# Fitting a nanobody to a DUF2294 family protein

How does a binder hold on to helices whose exposed face is largely alanine? Such a surface offers little to hydrogen-bond with, and charged side chains lie around its edges. The target here is a DUF2294 family protein from Thermoleophilia, possibly a single domain of it, and the binder is a 123-residue nanobody.

Target: MQGADVPLEGPDLTEAISAAMIALYARVYDHDRTSAITYINEDVVVCILKDILTSEETRLVAEGLHGAVIDKRVAFQTETEDEFTAAIERLTQRRVVAFMSANQTSPGIASELFFLEPRDPAEPAVSALVDV

Starting nanobody: QVQLVESGGGLAKPGGSLRLSCVATGTIIAILVMGWYRQAPGKDRELVAEITSSGSTKYADSVKGRFTISRDDAKNAVYLQMSDLKSEDTAVYYCNIVGITVSGSSFQSFKYWGQGTRVTVSS

Computed backbone of the complex, before any changes:
Amino acid sequence: MQGADVPLEGPDLTEAISAAMIALYARVYDHDRTSAITYINEDVVVCILKDILTSEETRLVAEGLHGAVIDKRVAFQTETEDEFTAAIERLTQRRVVAFMSANQTSPGIASELFFLEPRDPAEPAVSALVDV
Amino acid sequence: QVQLVESGGGLAKPGGSLRLSCVATGTIIAILVMGWYRQAPGKDRELVAEITSSGSTKYADSVKGRFTISRDDAKNAVYLQMSDLKSEDTAVYYCNIVGITVSGSSFQSFKYWGQGTRVTVSS
Repeated sequence: MQGADVPLEGPDLTEAISAAMIALYARVYDHDRTSAITYINEDVVVCILKDILTSEETRLVAEGLHGAVIDKRVAFQTETEDEFTAAIERLTQRRVVAFMSANQTSPGIASELFFLEPRDPAEPAVSALVDV
Repeated sequence: QVQLVESGGGLAKPGGSLRLSCVATGTIIAILVMGWYRQAPGKDRELVAEITSSGSTKYADSVKGRFTISRDDAKNAVYLQMSDLKSEDTAVYYCNIVGITVSGSSFQSFKYWGQGTRVTVSS
């Protein structure tokens, strides 16, 4: 087996997912301070993104226009759902069956929650190419 | 380091066809989104087509039904099949690739543009 297609696992997988989410956020927002951390527990992937607001959005929140900022973020996440879920499926090599987003403006935090198709109990936890 | 090499541009007659190719090389963990943009003289760069790693596509209204985007993940390549070309399609076409690389032991996002390939449609 040679190849660049070795599945990621453990910390490598969660770090790759965090990098992917940051990359997809940066497609739309000109804001380079967003950070991400990813947790995986069995069939659930949670990516928490911090420092998500642009300077304009921060100003709107300060003016009391939190609802407009949240509406805009929800629209972004809706329009980007295919990109998010495709990235997760590529990196985990598992199918995404549900996707949820939540946004907070004070502080500027988002969560991207992915539910994966449950594994067959007899199947290895990761399709690891470590050893066969 | 990731580099993009575009090819396939050139001169075409109205109604003709061209196929653009863009191949990414370097240390690539995954490519998340691949796309084609174009810029005509005096105009802003605009999206032409994009494709996700699941194969989901998006097209500009002006090219729907005439252009087809596809990707080959084994080659880290994206293609744009252009059919029924019109003079309005004359532009420099740029590929854009968004993905993940590794540097040392850290995973990092990347977003790279190609150098552009010219497409000219004239009679």

All structures and binding outcomes here come from computational prediction, not laboratory testing. Numbering runs sequentially along each chain and follows no antibody scheme. Each design edits the incumbent, the best nanobody so far, and is compared with it.

## S109P

Q: The binder's S109, in CDR3, rests against target A23. Does S109P cost any predicted binding?

A: No, it gains predicted binding and becomes the incumbent. Proline reaches target A19 and I22 as well as A23, and binder A30 now meets target R90. The compact nonpolar ring probably suits this patch and may stiffen the loop.

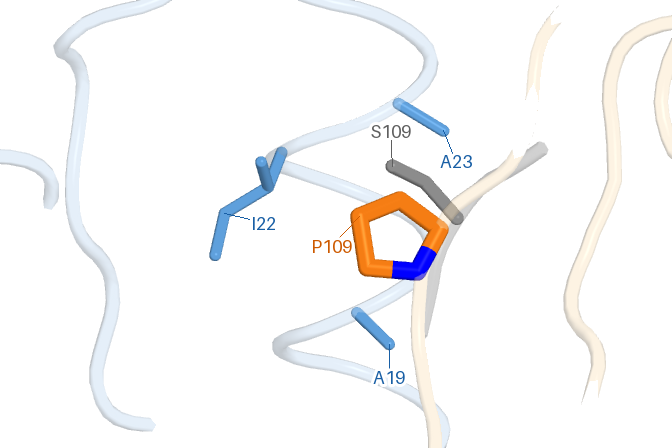
S109P beside target A19, I22 and A23, with the old side chain gray, the new one orange and target residues blue. Only one of the repeated predictions is pictured each time, with dashes for its possible hydrogen bonds; the discussion ignores those that don't recur across predictions.

## I100M

Q: In CDR3, I100 lies against target A19, A20 and L91. If the I100M variant were made, would it be expected to lose grip?

A: Yes, its predicted grip loosens greatly, and the edit is dropped. No reliable binding pose emerges. Methionine is also nonpolar, so isoleucine's shorter, branched shape may be what fits here.

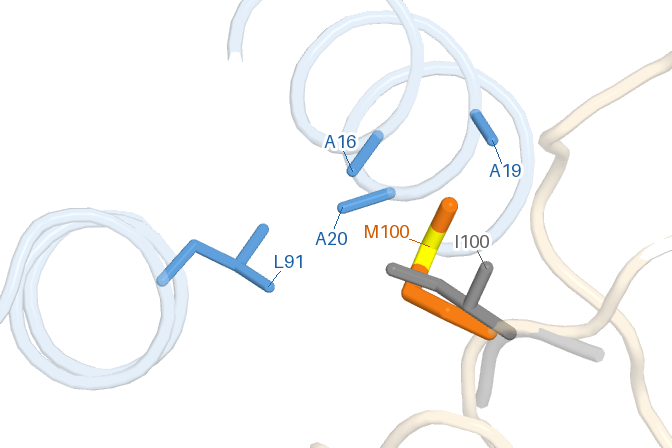
I100M laid onto the incumbent's pose, near target A16, A19, A20 and L91.

## V102R

Q: V102 in CDR3 has no lasting contact with the target. Does V102R make a better or a worse predicted binder?

A: A better predicted binder, and the new incumbent. Arginine forms a salt bridge with target D12, and binder I100 regains a contact with target A16. The long, positive side chain seems to recruit an acid that valine cannot use.

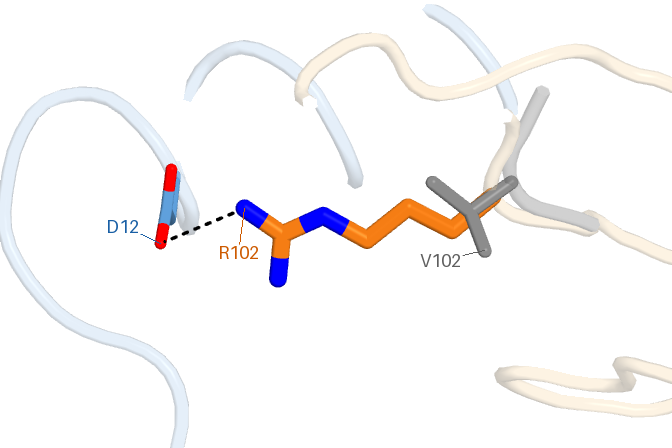
V102R with target D12.

## V33Q

Q: V33 in CDR1 sits against target R27 and E83. Is predicted binding worse or better with V33Q?

A: Worse, so valine stays. Glutamine touches the same residues, and the contacts alone do not explain the loss. Possibly this spot uses the carbon stems of those charged side chains, which suit valine better than an amide.

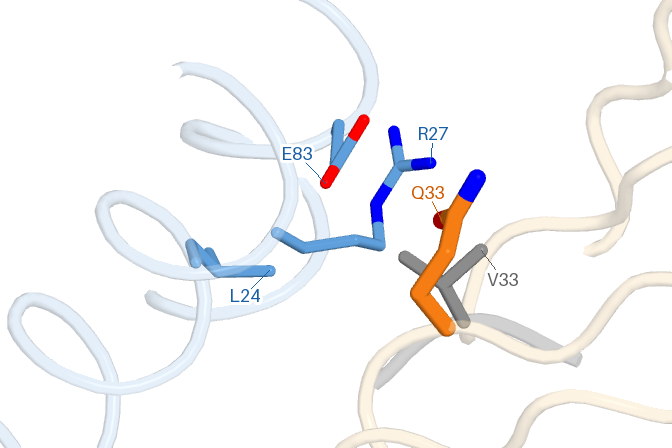
V33Q among target L24, R27 and E83.

## L32R

Q: L32 in CDR1 nestles among target A20, L24 and A87. Does L32R cost anything in modelled binding?

A: Yes, much of the modelled binding is lost, and the edit is set aside. The nanobody has no dependable placement on the target. Burying a charge among nonpolar side chains is the likely penalty.

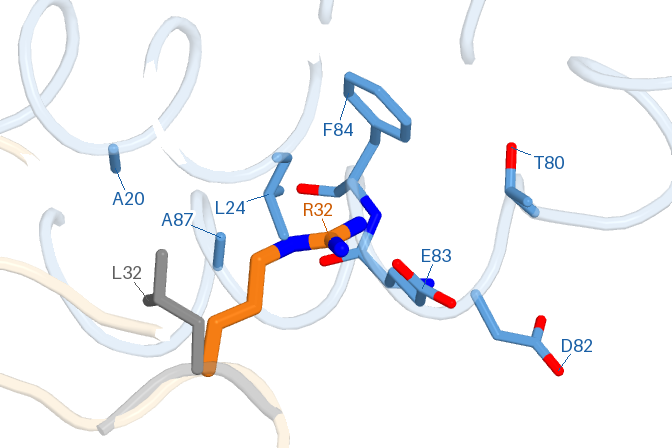
L32R laid onto the incumbent's pose, near target A20, L24, E83 and A87.

## A30W and I100W

Q: A30 in CDR1 grazes target R90 and L91, while I100 covers target A16, A19, A20 and L91. Would a variant with A30W and I100W be expected to lose grip?

A: Yes, its expected grip is far looser, with no convincing pose, and neither edit is kept. The bulky rings may crowd the interface. The earlier methionine result casts suspicion on position 100, but this design cannot separate the edits.

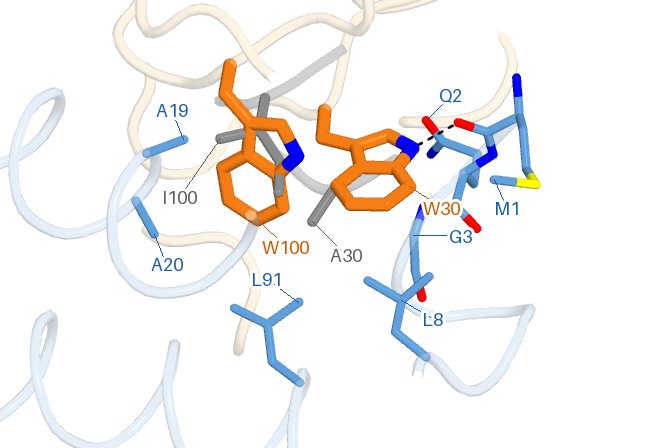
A30W and I100W with target L8, A19, A20 and L91.

## S105R

Q: S105 in CDR3 only brushes target E15. Does S105R make a better or a worse predicted binder?

A: Neither; predicted binding stays comparable, and the incumbent stands. Arginine also just brushes E15, without a salt bridge. A nearby opposite charge apparently adds little unless the groups actually pair.

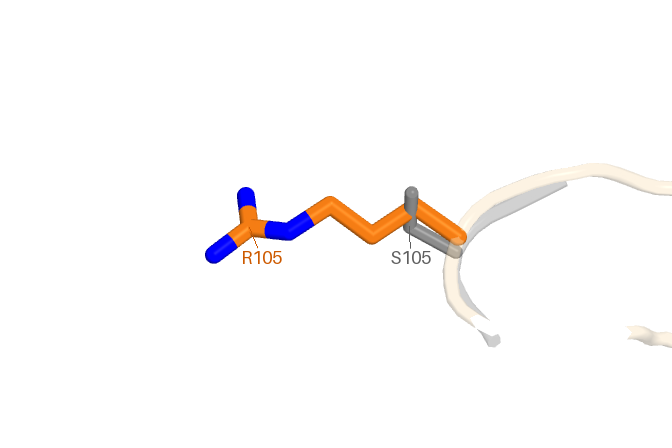
S105R, with no target residue close enough to be drawn.

## P109L

Q: The binder's P109 lies on target A19, I22 and A23. Is predicted binding worse or better with P109L?

A: Far worse, so proline remains. The complex has no trustworthy pose. Since the small, polar serine is tolerated here, leucine may simply be too large, and it also gives up proline's backbone constraint.

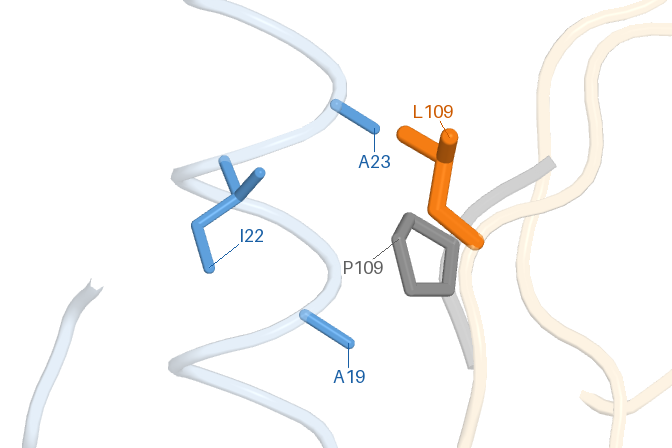
P109L beside target A19, I22 and A23.

## I29L

Q: I29 in CDR1 lightly touches target A4 and L8, near the target's N-terminus. Does I29L cost any predicted binding?

A: No cost; predicted binding holds about level, and the incumbent is unchanged. Leucine skims target Q2, L8, A16, R90 and L91. Rearranging the same carbons seems to produce no firm contact.

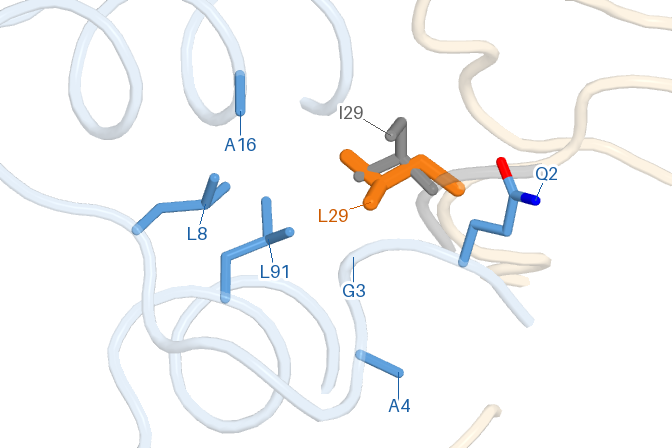
I29L near target Q2, A4, L8, A16 and L91.

## I29F

Q: The binder's I29 still makes only glancing contact with target A4 and L8. Would an I29F variant be expected to lose grip?

A: No, its predicted grip tightens, and it becomes the incumbent. Phenylalanine settles against target G3, A4 and L8, probably because its broad ring spans a gap that isoleucine and leucine leave. Elsewhere, binder S105 gains a hydrogen bond to target D12, and binder K111 a salt bridge with target D30. Binder D73 loses its salt bridge with target R90, and binder I100 its contact with target L91.

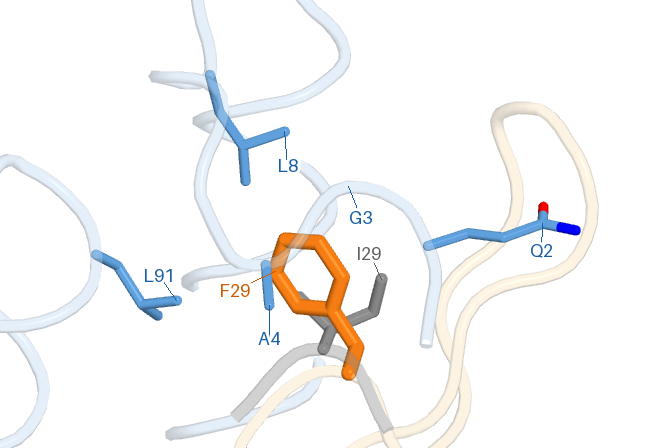
I29F near target G3, A4, L8 and L91.

## L32Y

Q: The binder's L32 occupies the patch formed by target A20, L24 and A87. Does L32Y make a better or a worse predicted binder?

A: A much worse predicted binder, which is discarded. No credible pose is found. Tyrosine's hydroxyl may end up buried without a partner, or may extend the side chain too far.

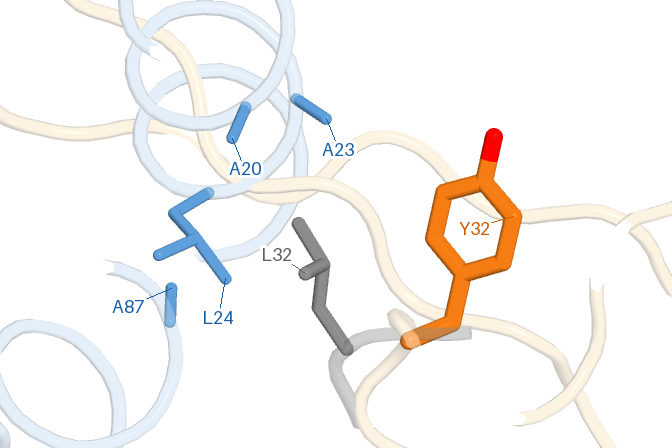
L32Y laid onto the incumbent's pose, near target A20, A23, L24 and A87.

## L32F and Q108T

Q: L32 contacts target A20, L24 and A87, and Q108 in CDR3 grazes target A19. Is predicted binding worse or better with L32F and Q108T together?

A: Better, and both edits enter the incumbent. F32 lies against target A20, A87 and L91, while T108 still only grazes A19. Some contacts disappear: binder S53's hydrogen bond to the target's A86 backbone, binder I100's contact with target A20, and binder K111's bridge to target D30.

Neither edit is tested alone, so the credit cannot be assigned. Still, a ring is evidently tolerated at position 32 in this design, which suggests that tyrosine's difficulty is its hydroxyl.

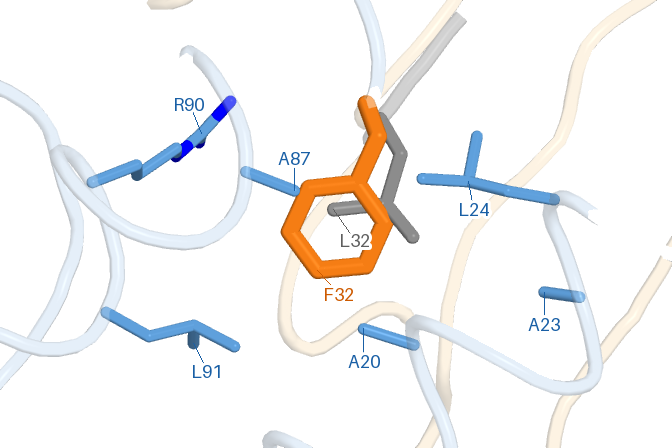
L32F among target A20, L24, A87 and L91.

## V98D

Q: V98 in CDR3 presses against target A23 and R27. Does V98D cost anything in computed binding?

A: Yes, computed binding falls sharply, leaving no reliable pose, and valine is retained. Aspartate might seem a match for R27, but binder E50 already pairs with that arginine. The edit probably buries a charge where a nonpolar contact is needed.

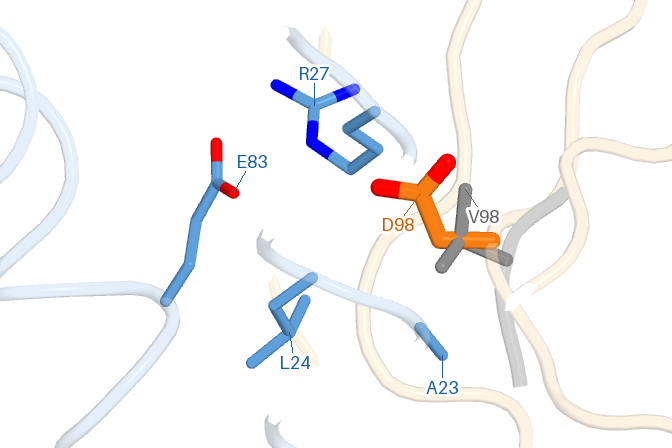
V98D laid onto the incumbent's pose, near target A23, L24, R27 and E83.

## F29I

Q: The binder's F29 now rests on target L8. Would an F29I variant be expected to lose grip?

A: Yes, its predicted grip loosens drastically, with no settled pose, so phenylalanine stays. Earlier designs tolerate isoleucine here. The binder may have come to depend more on this ring since acquiring L32F and Q108T.

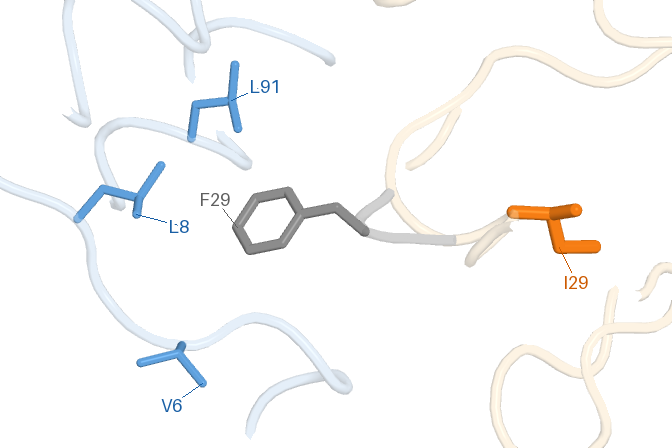
F29I laid onto the incumbent's pose, near target V6, L8 and L91.

## S53R

Q: S53 in CDR2 makes faint contact with target A86, A87 and R90. Does S53R make a better or a worse predicted binder?

A: A far worse predicted binder, and it is not kept. Its placement on the target is uncertain. Arginine may be too long for this space, and it brings a positive charge toward target R90.

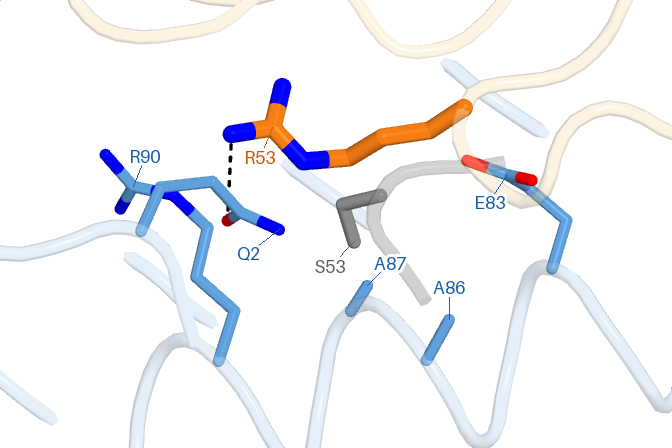
S53R near target E83, A86, A87 and R90.

## S54N

Q: S54 in CDR2 just reaches target A86. Is predicted binding worse or better with S54N?

A: Neither; it is essentially unchanged, and the incumbent stands. Asparagine lies more fully against A86, but that extra contact with a small side chain appears to be worth little.

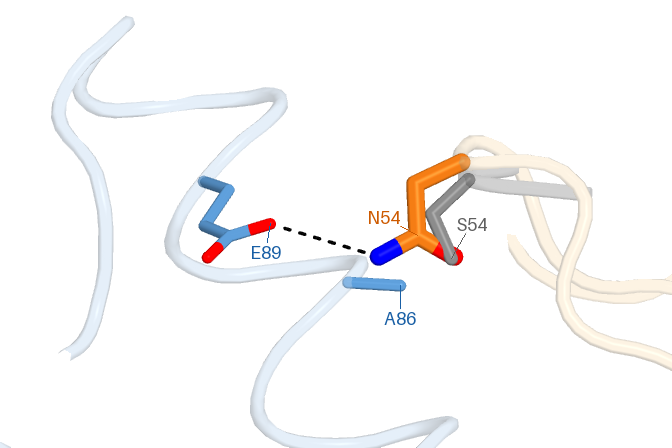
S54N near target A86 and E89.

## I31F and V33A

Q: In CDR1, I31 skims target R90, and V33 lies against target R27 and E83. Do I31F and V33A together cost any predicted binding?

A: Yes, a great deal of predicted binding is lost, no dependable pose remains, and both edits are dropped. Alanine may leave a gap, or phenylalanine may crowd its neighbors. Either or both could be responsible.

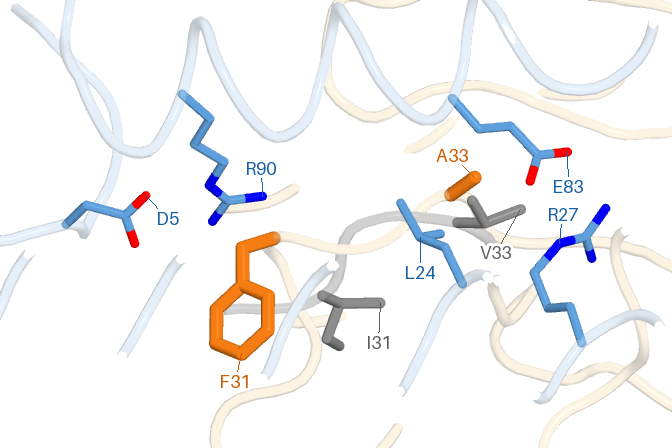
I31F and V33A laid onto the incumbent's pose, near target R27, E83 and R90.

## The resulting nanobody

The best design overall is the one produced by L32F and Q108T, which also carries S109P, V102R and I29F. Its predicted binding is far better than the starting nanobody's, and its interface is modelled with confidence.

Final nanobody: QVQLVESGGGLAKPGGSLRLSCVATGTIFAIFVMGWYRQAPGKDRELVAEITSSGSTKYADSVKGRFTISRDDAKNAVYLQMSDLKSEDTAVYYCNIVGITRSGSSFTPFKYWGQGTRVTVSS

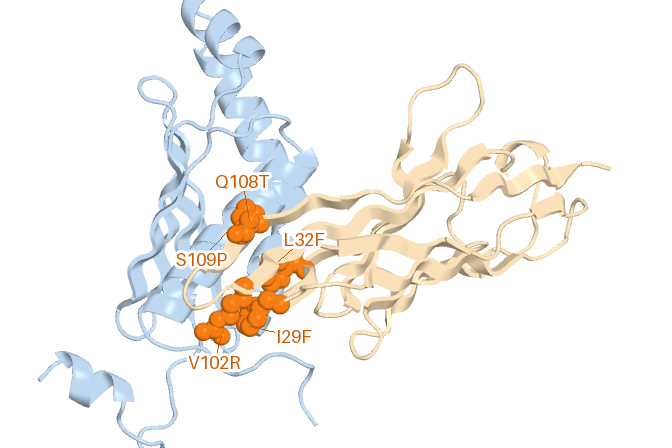
The whole final complex, with the target pale blue, the binder pale orange and side chains that differ from the start shown as orange spheres.

## What this target wants from a binder

The predictions favor closely fitted nonpolar side chains over the alanine-rich helices. Binder F32 covers target A20, A87 and L91, I100 covers target A16 and A19, and the compact P109 meets target A19, I22 and A23. Small, branched valines at binder positions 33 and 98 flank target R27. Aromatic rings, binder F29 and F107, engage the target's loop residue L8, with F107 extending to target D12, E15 and A16.

Around this core, the predictions favor polar groups that reach a definite partner. Binder R102 forms a salt bridge with target D12, and binder E50 with target R27. Hydrogen bonds link binder S105 to target D12, S56 to target D82, and K111 to the target's A26 backbone, though these are not tested individually.

The predictions disfavor charged or polar replacements in the core, such as arginine or tyrosine at binder position 32, glutamine at 33 and aspartate at 98. They also disfavor arginine at 53, and even nonpolar replacements whose shape seems not to fit: methionine at 100, leucine at 109 and a return to isoleucine at 29.